Engineer: The surface this nanobody covers is a patch of beta strands, with neighbouring loops and the end of a helix, on a phosphoesterase from Bacillota.

The target sequence is: MRLGVISDTHGVLRDEVIKNLEGCDYIIHAGDVGGEEIIKRLDKIARTFVVRGNNDGDSWGIKLPYYKEIEMDETLIYVVHKKDDIPSELREVDLVIYGHSHKYSEERIDNIIYLNPGSCGRKRFSLPLTMAIVDINIDRIDIRKIDIEG

The starting nanobody is: QVQLQESGGGLVQPGGSLRLSCAASGFTSNNYDDYWVRQAPEKGLEWVSTIRSNGGSTYYKDSVKGRFTVSRDNAKNTLYLQMNSLKPEDAAQYYCARIVELNSGNYYKTYRGQGTQVTVSS

In silico complex, binder last:
Amino acid sequence: MRLGVISDTHGVLRDEVIKNLEGCDYIIHAGDVGGEEIIKRLDKIARTFVVRGNNDGDSWGIKLPYYKEIEMDETLIYVVHKKDDIPSELREVDLVIYGHSHKYSEERIDNIIYLNPGSCGRKRFSLPLTMAIVDINIDRIDIRKIDIEG
Amino acid sequence: QVQLQESGGGLVQPGGSLRLSCAASGFTSNNYDDYWVRQAPEKGLEWVSTIRSNGGSTYYKDSVKGRFTVSRDNAKNTLYLQMNSLKPEDAAQYYCARIVELNSGNYYKTYRGQGTQVTVSS
Repeated sequence: MRLGVISDTHGVLRDEVIKNLEGCDYIIHAGDVGGEEIIKRLDKIARTFVVRGNNDGDSWGIKLPYYKEIEMDETLIYVVHKKDDIPSELREVDLVIYGHSHKYSEERIDNIIYLNPGSCGRKRFSLPLTMAIVDINIDRIDIRKIDIEG
Repeated sequence: QVQLQESGGGLVQPGGSLRLSCAASGFTSNNYDDYWVRQAPEKGLEWVSTIRSNGGSTYYKDSVKGRFTVSRDNAKNTLYLQMNSLKPEDAAQYYCARIVELNSGNYYKTYRGQGTQVTVSS
């Protein structure tokens, strides 16, 4: 199972991001999408799971859930936009995906992986553009950071 | 009790055709995606095709586009994979799977069948 993991597109879907998402089984978008057309374009590549970011407040964005739990091959994934909204008790969760800060982060705490794919949309100041590819196997989660040149 | 059961695998020559079936039972949600994955010997699972529950949207891995067709008969609760122009590279154990949306869109769970073998040899 291969996941394309992105966040904080803010209305920009770059060609390099699309190329790296091709061949993924599913796409996870951790919020701050910037418009329904972004999700429609991602759905043409693969089934996309989306959570609401703090800037997704229009009539389309308010329909998005604040979090999602996705169970794949006994792997449980929790998706939420803000790190502070991660529940203090994460029973049986293997992978947490979040966004918001625009900064790539990968931490392993108490057998849980915490992943922020960074931002792949608009370049803000000197922050790099990034995304992640996550390969889920029965007993293993492999994560690869992808730098986007823009 | 939910179940997915594959059938229709077998031995075919290169260029041949097979139709795989997957009978689904015990599911109560109308919000799900069905998909086919395959596993060749000593390889990982590989996604092949997806169909949404509404029957409208289908997705294919590039290597099977134009040769494979996924479909669903909702009255029979059965998923199909029509495989044409089969190649030796298509030989694998084929599994059907379902992703079900639960708890008003906050929880998704996958289910996978036991698989059916497809062998392509001359």

How do they meet, numbering each chain sequentially rather than by an antibody scheme?

Analyst: The binder's CDR3 runs alongside a target strand, with Asn106, Tyr108 and Thr110 pairing backbone to backbone with target Glu69 and Glu71. Binder Ile99 lies against target Tyr26 and Phe49. All the structures and binding effects here are computed and would need confirming by experiment. Each mutant is compared with the parent sequence, the best design up to that point.

Engineer: What happens with leucine in place of Ile99, in CDR3?

Analyst: Predicted binding is essentially unchanged. Leucine rests on target Tyr26 and Phe49 just as isoleucine does, which suggests that these rings accept either hydrophobic shape. The parent sequence keeps Ile99.

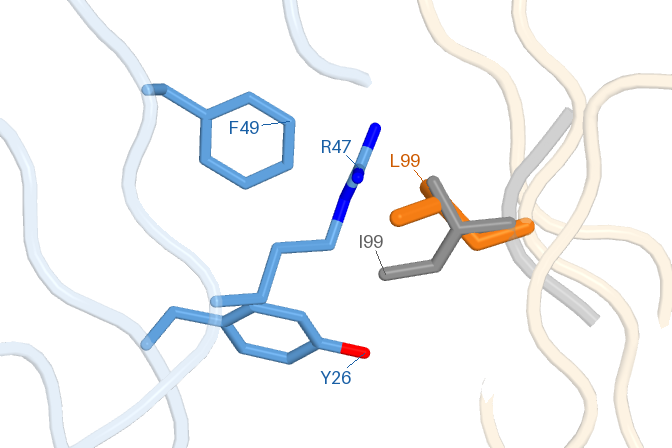
Leucine (orange, new) in place of Ile99 (gray, old), with target Tyr26, Arg47 and Phe49 in blue. In every panel, a dashed line is a polar contact in that particular model; the description keeps to bonds found in a majority of the models.

Engineer: And tryptophan in place of Asn106, histidine in place of Tyr107 and arginine in place of Lys109, all in CDR3?

Analyst: Computed binding goes down sharply. In the parent sequence, Asn106 hydrogen bonds to the backbone of target Tyr67, Tyr107 hydrogen bonds to target Glu71, and Lys109 leans on that same glutamate. The mutant cannot be placed reliably, and no single change can be blamed.

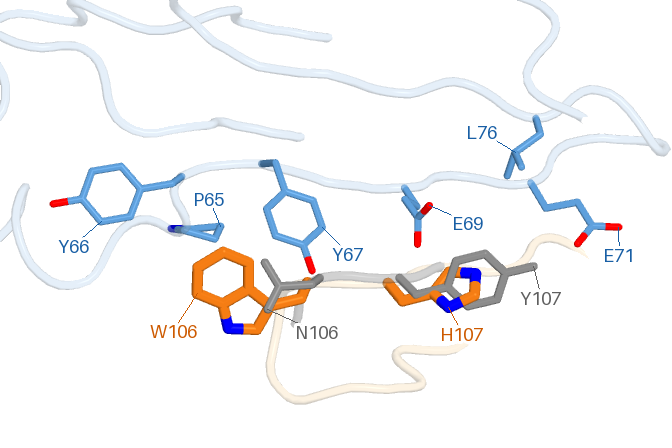
Tryptophan in place of Asn106 and histidine in place of Tyr107, with target Tyr67, Glu69 and Glu71.

Engineer: What about isoleucine in place of Arg52, in CDR2?

Analyst: That is expected to reduce affinity, and the binding geometry becomes uncertain. Arg52 has no steady contact with the target at this stage, so the contacts do not explain the loss.

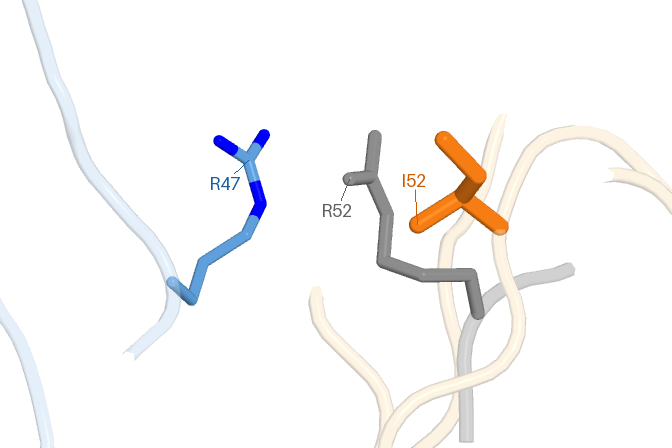
Isoleucine in place of Arg52, with target Arg47.

Engineer: How does proline in place of Gly105 fare in CDR3?

Analyst: It is far inferior by the score. Glycine only grazes target Pro65 and Lys68, yet the mutant has no dependable placement. Proline restricts the backbone, so it may distort the loop just before the paired strand.

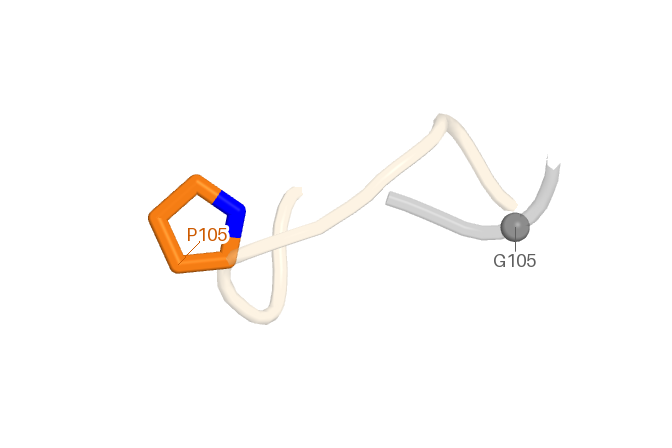
Proline in place of Gly105, with the old binder overlaid on the new pose.

Engineer: Suppose we have glutamine in place of Asp33 in CDR1, tryptophan in place of Arg52 and valine in place of Lys109?

Analyst: Predicted binding is greatly reduced. Asp33 originally brushes target Arg47 and Lys109 touches target Glu71, while the new contacts are too uncertain to describe. Removing these charges may spoil the match to a charged surface, but their effects cannot be separated.

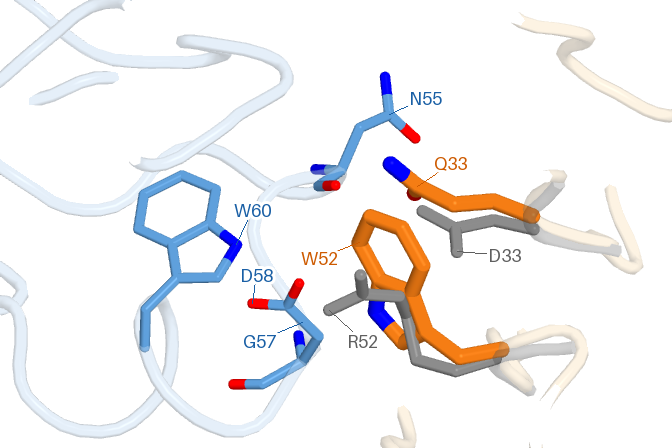
Tryptophan in place of Arg52 and glutamine in place of Asp33, with the old binder overlaid on the new pose and target Asn55, Asp58 and Trp60.

Engineer: What comes of aspartate in place of Asn30 in CDR1, leucine in place of Ile99 and tyrosine in place of Asn106?

Analyst: Predicted binding is improved, and all three changes enter the parent sequence. Tyr106 gives up the hydrogen bond to the backbone of target Tyr67, but lies against both Pro65 and Tyr67 and stays paired with Glu69. Binder Leu99 touches target Phe49, and position 30 has no steady contact before or after. Aromatic rings sit well against proline, and leucine alone is neutral, so Tyr106 is a plausible contributor, though it is not isolated.

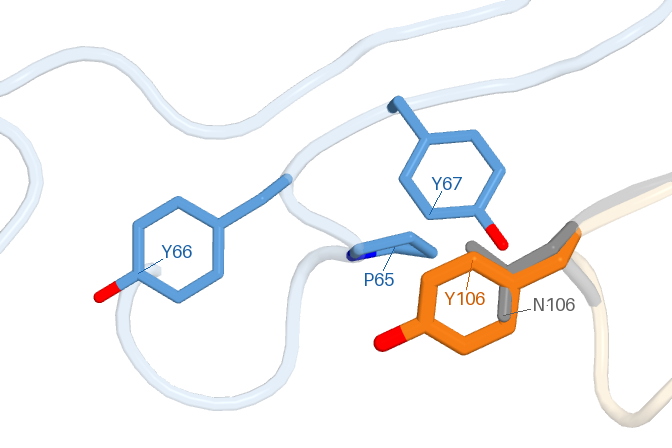
Tyrosine in place of Asn106, with target Pro65, Tyr66 and Tyr67.

Engineer: What does arginine in place of Tyr107 do?

Analyst: Computed binding stays about level, so tyrosine remains. Arginine still touches target Glu69 but loses tyrosine's packing and hydrogen bond with Glu71. Elsewhere, binder Arg52 gains a hydrogen bond to the backbone of target Asp43, which may compensate.

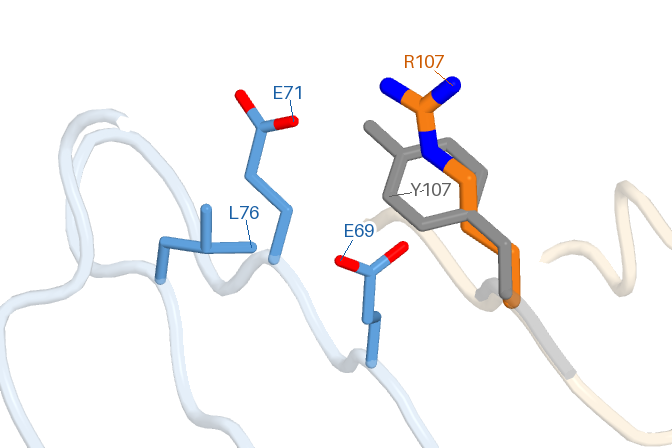
Arginine in place of Tyr107, with target Glu69, Glu71 and Leu76.

Engineer: And asparagine in place of Thr110, further along CDR3?

Analyst: That is expected to enhance affinity greatly, and it joins the parent sequence. Like threonine, asparagine pairs with target Glu71, touches Met72 and bonds to the backbone of Asp73. It trades an additional hydrogen bond to the Glu71 backbone for one to the Asp73 side chain. Binder Lys109 also gains a salt bridge to target Glu71, while binder Tyr35 leaves target Met1. The new polar contacts may secure this end of the strand.

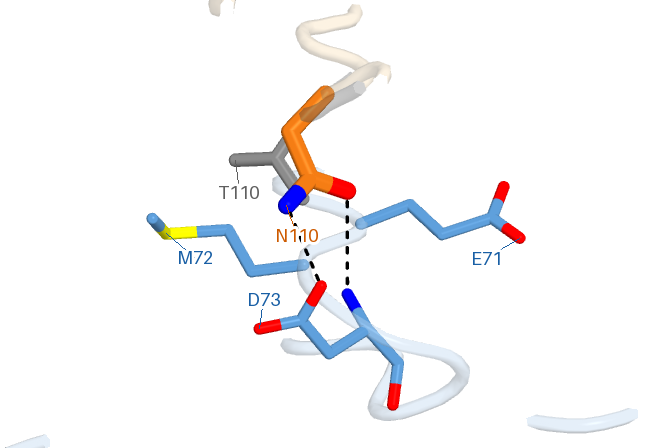
Asparagine in place of Thr110, with target Glu71, Met72 and Asp73.

Engineer: With Asn110 present, how does arginine in place of Tyr107 compare?

Analyst: This time computed binding goes down. Arginine again keeps target Glu69 and loses Glu71. Binder Arg52 also comes away from target Arg47, and new packing against target Met1 and Tyr26 apparently falls short of compensating. The same change can have different effects in different backgrounds.

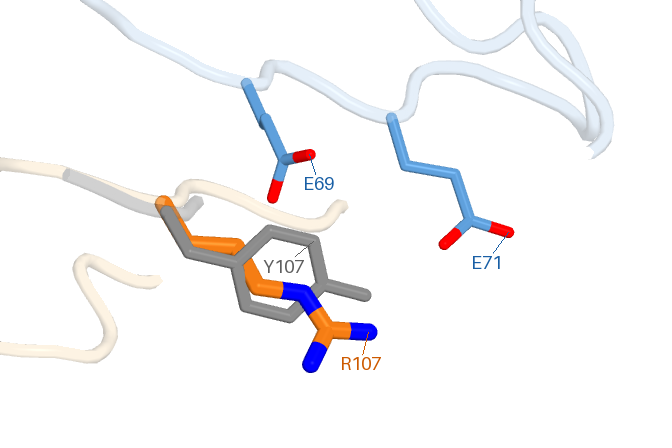
Arginine in place of Tyr107, with target Glu69 and Glu71.

Engineer: What about glutamine in place of Tyr59 in CDR2, asparagine in place of Gly105 and methionine in place of Tyr106?

Analyst: By the score, this mutant is far inferior. Tyr59 spreads across target Asp43, Ile45, Ala46 and Arg47 and bonds to the Asp43 backbone, whereas glutamine only bonds to the Ile45 backbone. Met106 loses target Pro65, although Asn105 picks it up and hydrogen bonds to target Lys68. The lost aromatic packing probably outweighs those gains.

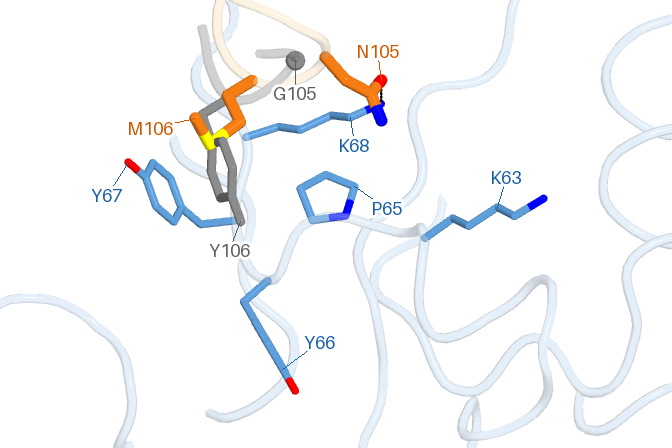
Methionine in place of Tyr106 and asparagine in place of Gly105, with target Pro65, Tyr67 and Lys68.

Engineer: Take valine in place of Tyr108, asparagine in place of Lys109 and histidine in place of Asn110. What follows?

Analyst: Predicted binding is severely reduced, with no trustworthy arrangement of the complex. In the parent sequence, Tyr108 nestles against target Phe49, Lys68 and Ile70, Lys109 bridges to target Glu71, and Asn110 bonds to target Asp73. Replacing them together probably undermines the strand pairing that they support.

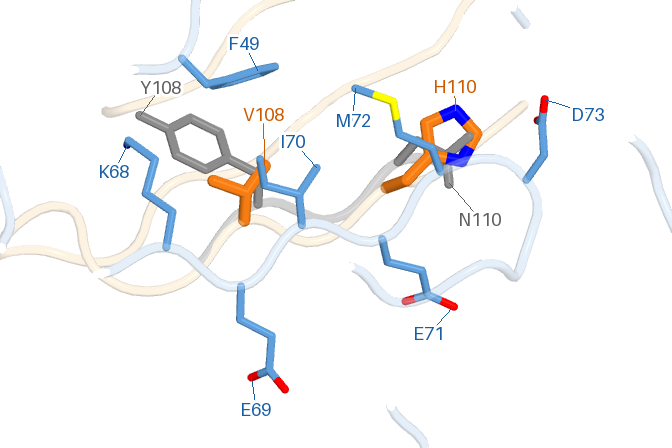
Valine in place of Tyr108 and histidine in place of Asn110, with target Phe49, Ile70, Glu71 and Asp73.

Engineer: How about threonine in place of Ser57 in CDR2, asparagine in place of Tyr106 and threonine in place of Asn110?

Analyst: Computed binding goes down a long way. Position 57 has no steady contact in either form. The other changes restore starting residues, losing the contacts with target Pro65 and Asp73, and the salt bridge from binder Lys109 goes too. Backbone pairing survives, which suggests that the side chains add a good deal to it.

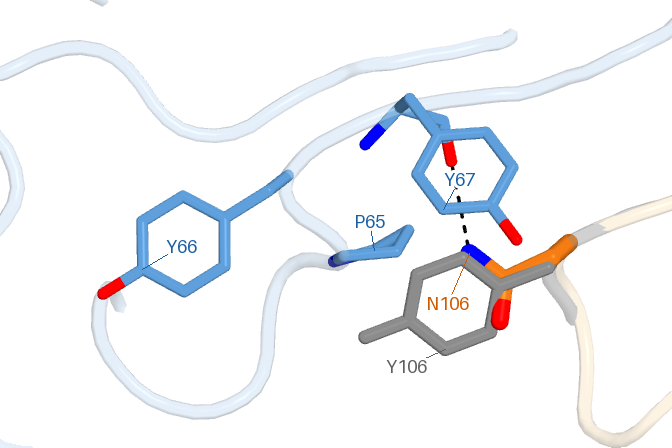
Asparagine in place of Tyr106, with target Pro65, Tyr66 and Tyr67.

Engineer: What is the effect of isoleucine in place of Tyr59?

Analyst: It is expected to reduce affinity substantially. Isoleucine touches only target Lys44, giving up tyrosine's broad packing and its bond to the Asp43 backbone. Binder Asp33 and Arg52 also lose their packing against target Arg47. This change stands alone, so position 59 matters, probably because the helix end suits a flat ring with a hydrogen bond donor.

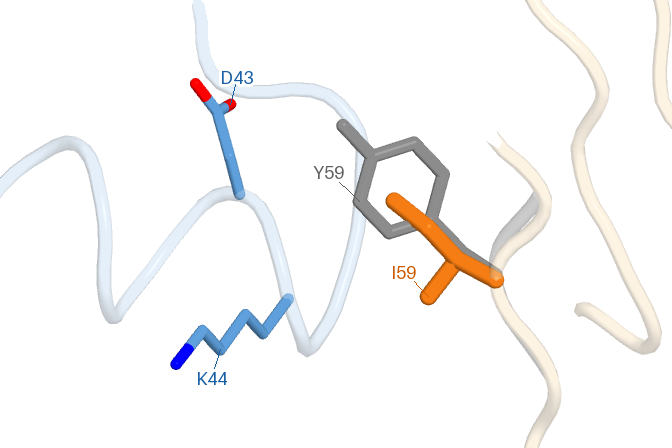
Isoleucine in place of Tyr59, with the old binder overlaid on the new pose and target Asp43 and Lys44.

Engineer: And glutamate in place of Arg52, together with methionine in place of Leu99?

Analyst: Predicted binding is much reduced. Arg52 lies against target Arg47 despite their like charges, yet glutamate finds no steady contact, let alone a salt bridge. Met99 reaches target Tyr26 and Met72 as well as Phe49, but binder Tyr59 loses its bond to target Asp43 and binder Tyr107 its packing on target Glu71. Those indirect losses may outweigh the extra hydrophobic contact.

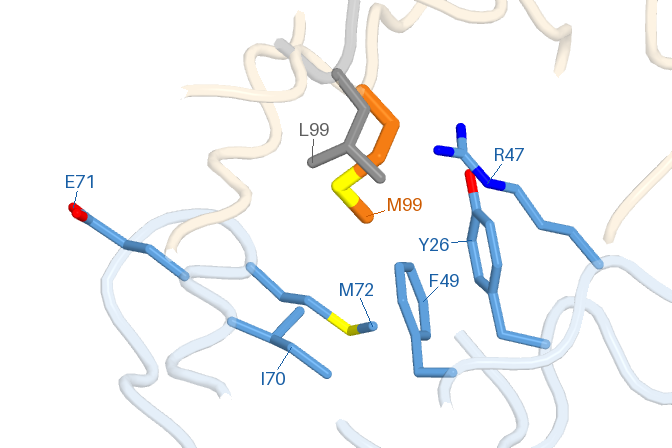
Methionine in place of Leu99, with target Tyr26, Phe49 and Met72.

Engineer: How does glycine in place of Lys109 do?

Analyst: Computed binding goes down steeply. The side chain that bridges to target Glu71 is gone, and the binder's position becomes unreliable. Glycine also favors strands poorly, so both lost charge and added flexibility could contribute.

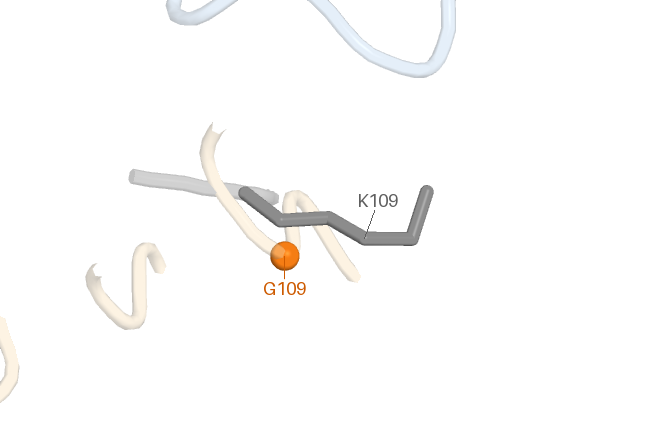
Glycine in place of Lys109, with the old binder overlaid on the new pose.

Engineer: What about glutamate in place of Arg52, asparagine in place of Tyr106 and arginine in place of Tyr107?

Analyst: That combination is markedly inferior by the score. Glu52 loses target Arg47, Asn106 keeps only its backbone pairing, and Arg107 scarcely reaches target Glu69. The binder shifts, gaining contacts with target Asp25 and Tyr26 while its Tyr59 loses the bond to target Asp43. Both mutants carrying Glu52 lose that bond, though neither isolates the cause.

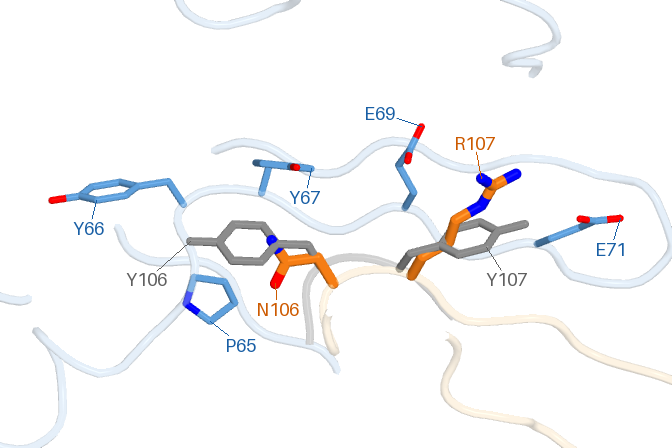
Asparagine in place of Tyr106 and arginine in place of Tyr107, with target Pro65, Tyr67, Glu69 and Glu71.

Engineer: And arginine in place of Tyr107, with serine in place of Asn110?

Analyst: Computed binding goes up, and both changes are kept. Arg107 now forms the salt bridge to target Glu71, while binder Lys109 loses it. Ser110 lacks asparagine's bond to the target Asp73 side chain, but bonds to the backbones of Glu71 and Asp73 and still touches Met72. Binder Tyr35 now hydrogen bonds to target Asp73, and binder Trp47 meets target Tyr26. Since arginine alone lowers predicted binding in this parent sequence, serine seems to make the difference, by itself or by accommodating arginine.

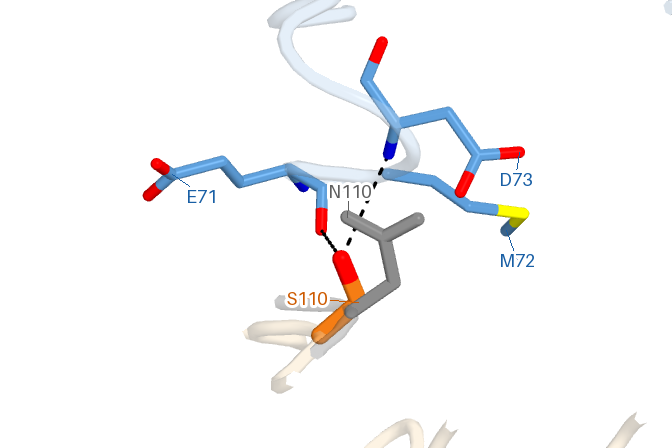
Serine in place of Asn110, with target Glu71, Met72 and Asp73.

Engineer: Which design is best overall?

Analyst: That last mutant, whose interface is confidently modelled and whose predicted binding is far better than at the start. It carries Asp30, Leu99, Tyr106, Arg107 and Ser110.

Its sequence is: QVQLQESGGGLVQPGGSLRLSCAASGFTSDNYDDYWVRQAPEKGLEWVSTIRSNGGSTYYKDSVKGRFTVSRDNAKNTLYLQMNSLKPEDAAQYYCARLVELNSGYRYKSYRGQGTQVTVSS

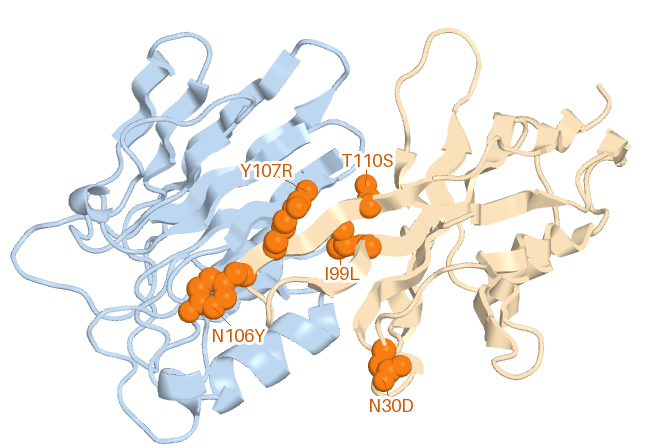
The whole final complex, with the target pale blue, the binder pale orange and side chains that differ from the start as orange spheres.

Engineer: So what does this target want from a binder?

Analyst: The predictions favor a CDR3 strand whose positions 106, 108 and 110 pair with the backbone of target Glu69 and Glu71. They favor tyrosine at 106 against target Pro65 and Tyr67, with Tyr108 and an aliphatic residue at 99 covering target Phe49. Position 110 suits a small polar side chain near target Asp73, either asparagine or, alongside Arg107, serine. In both cases a positive residue, at 109 or 107, meets target Glu71.

Outside CDR3, they favor Tyr59 at the helix end, and Asp33 and Arg52 around target Arg47. In the final model, framework Lys61 and Arg112 add salt bridges to target Asp25 and Glu74. The predictions argue against proline at 105, glycine at 109, losing the ring at 59, and replacing Arg52 merely because it sits near another positive charge.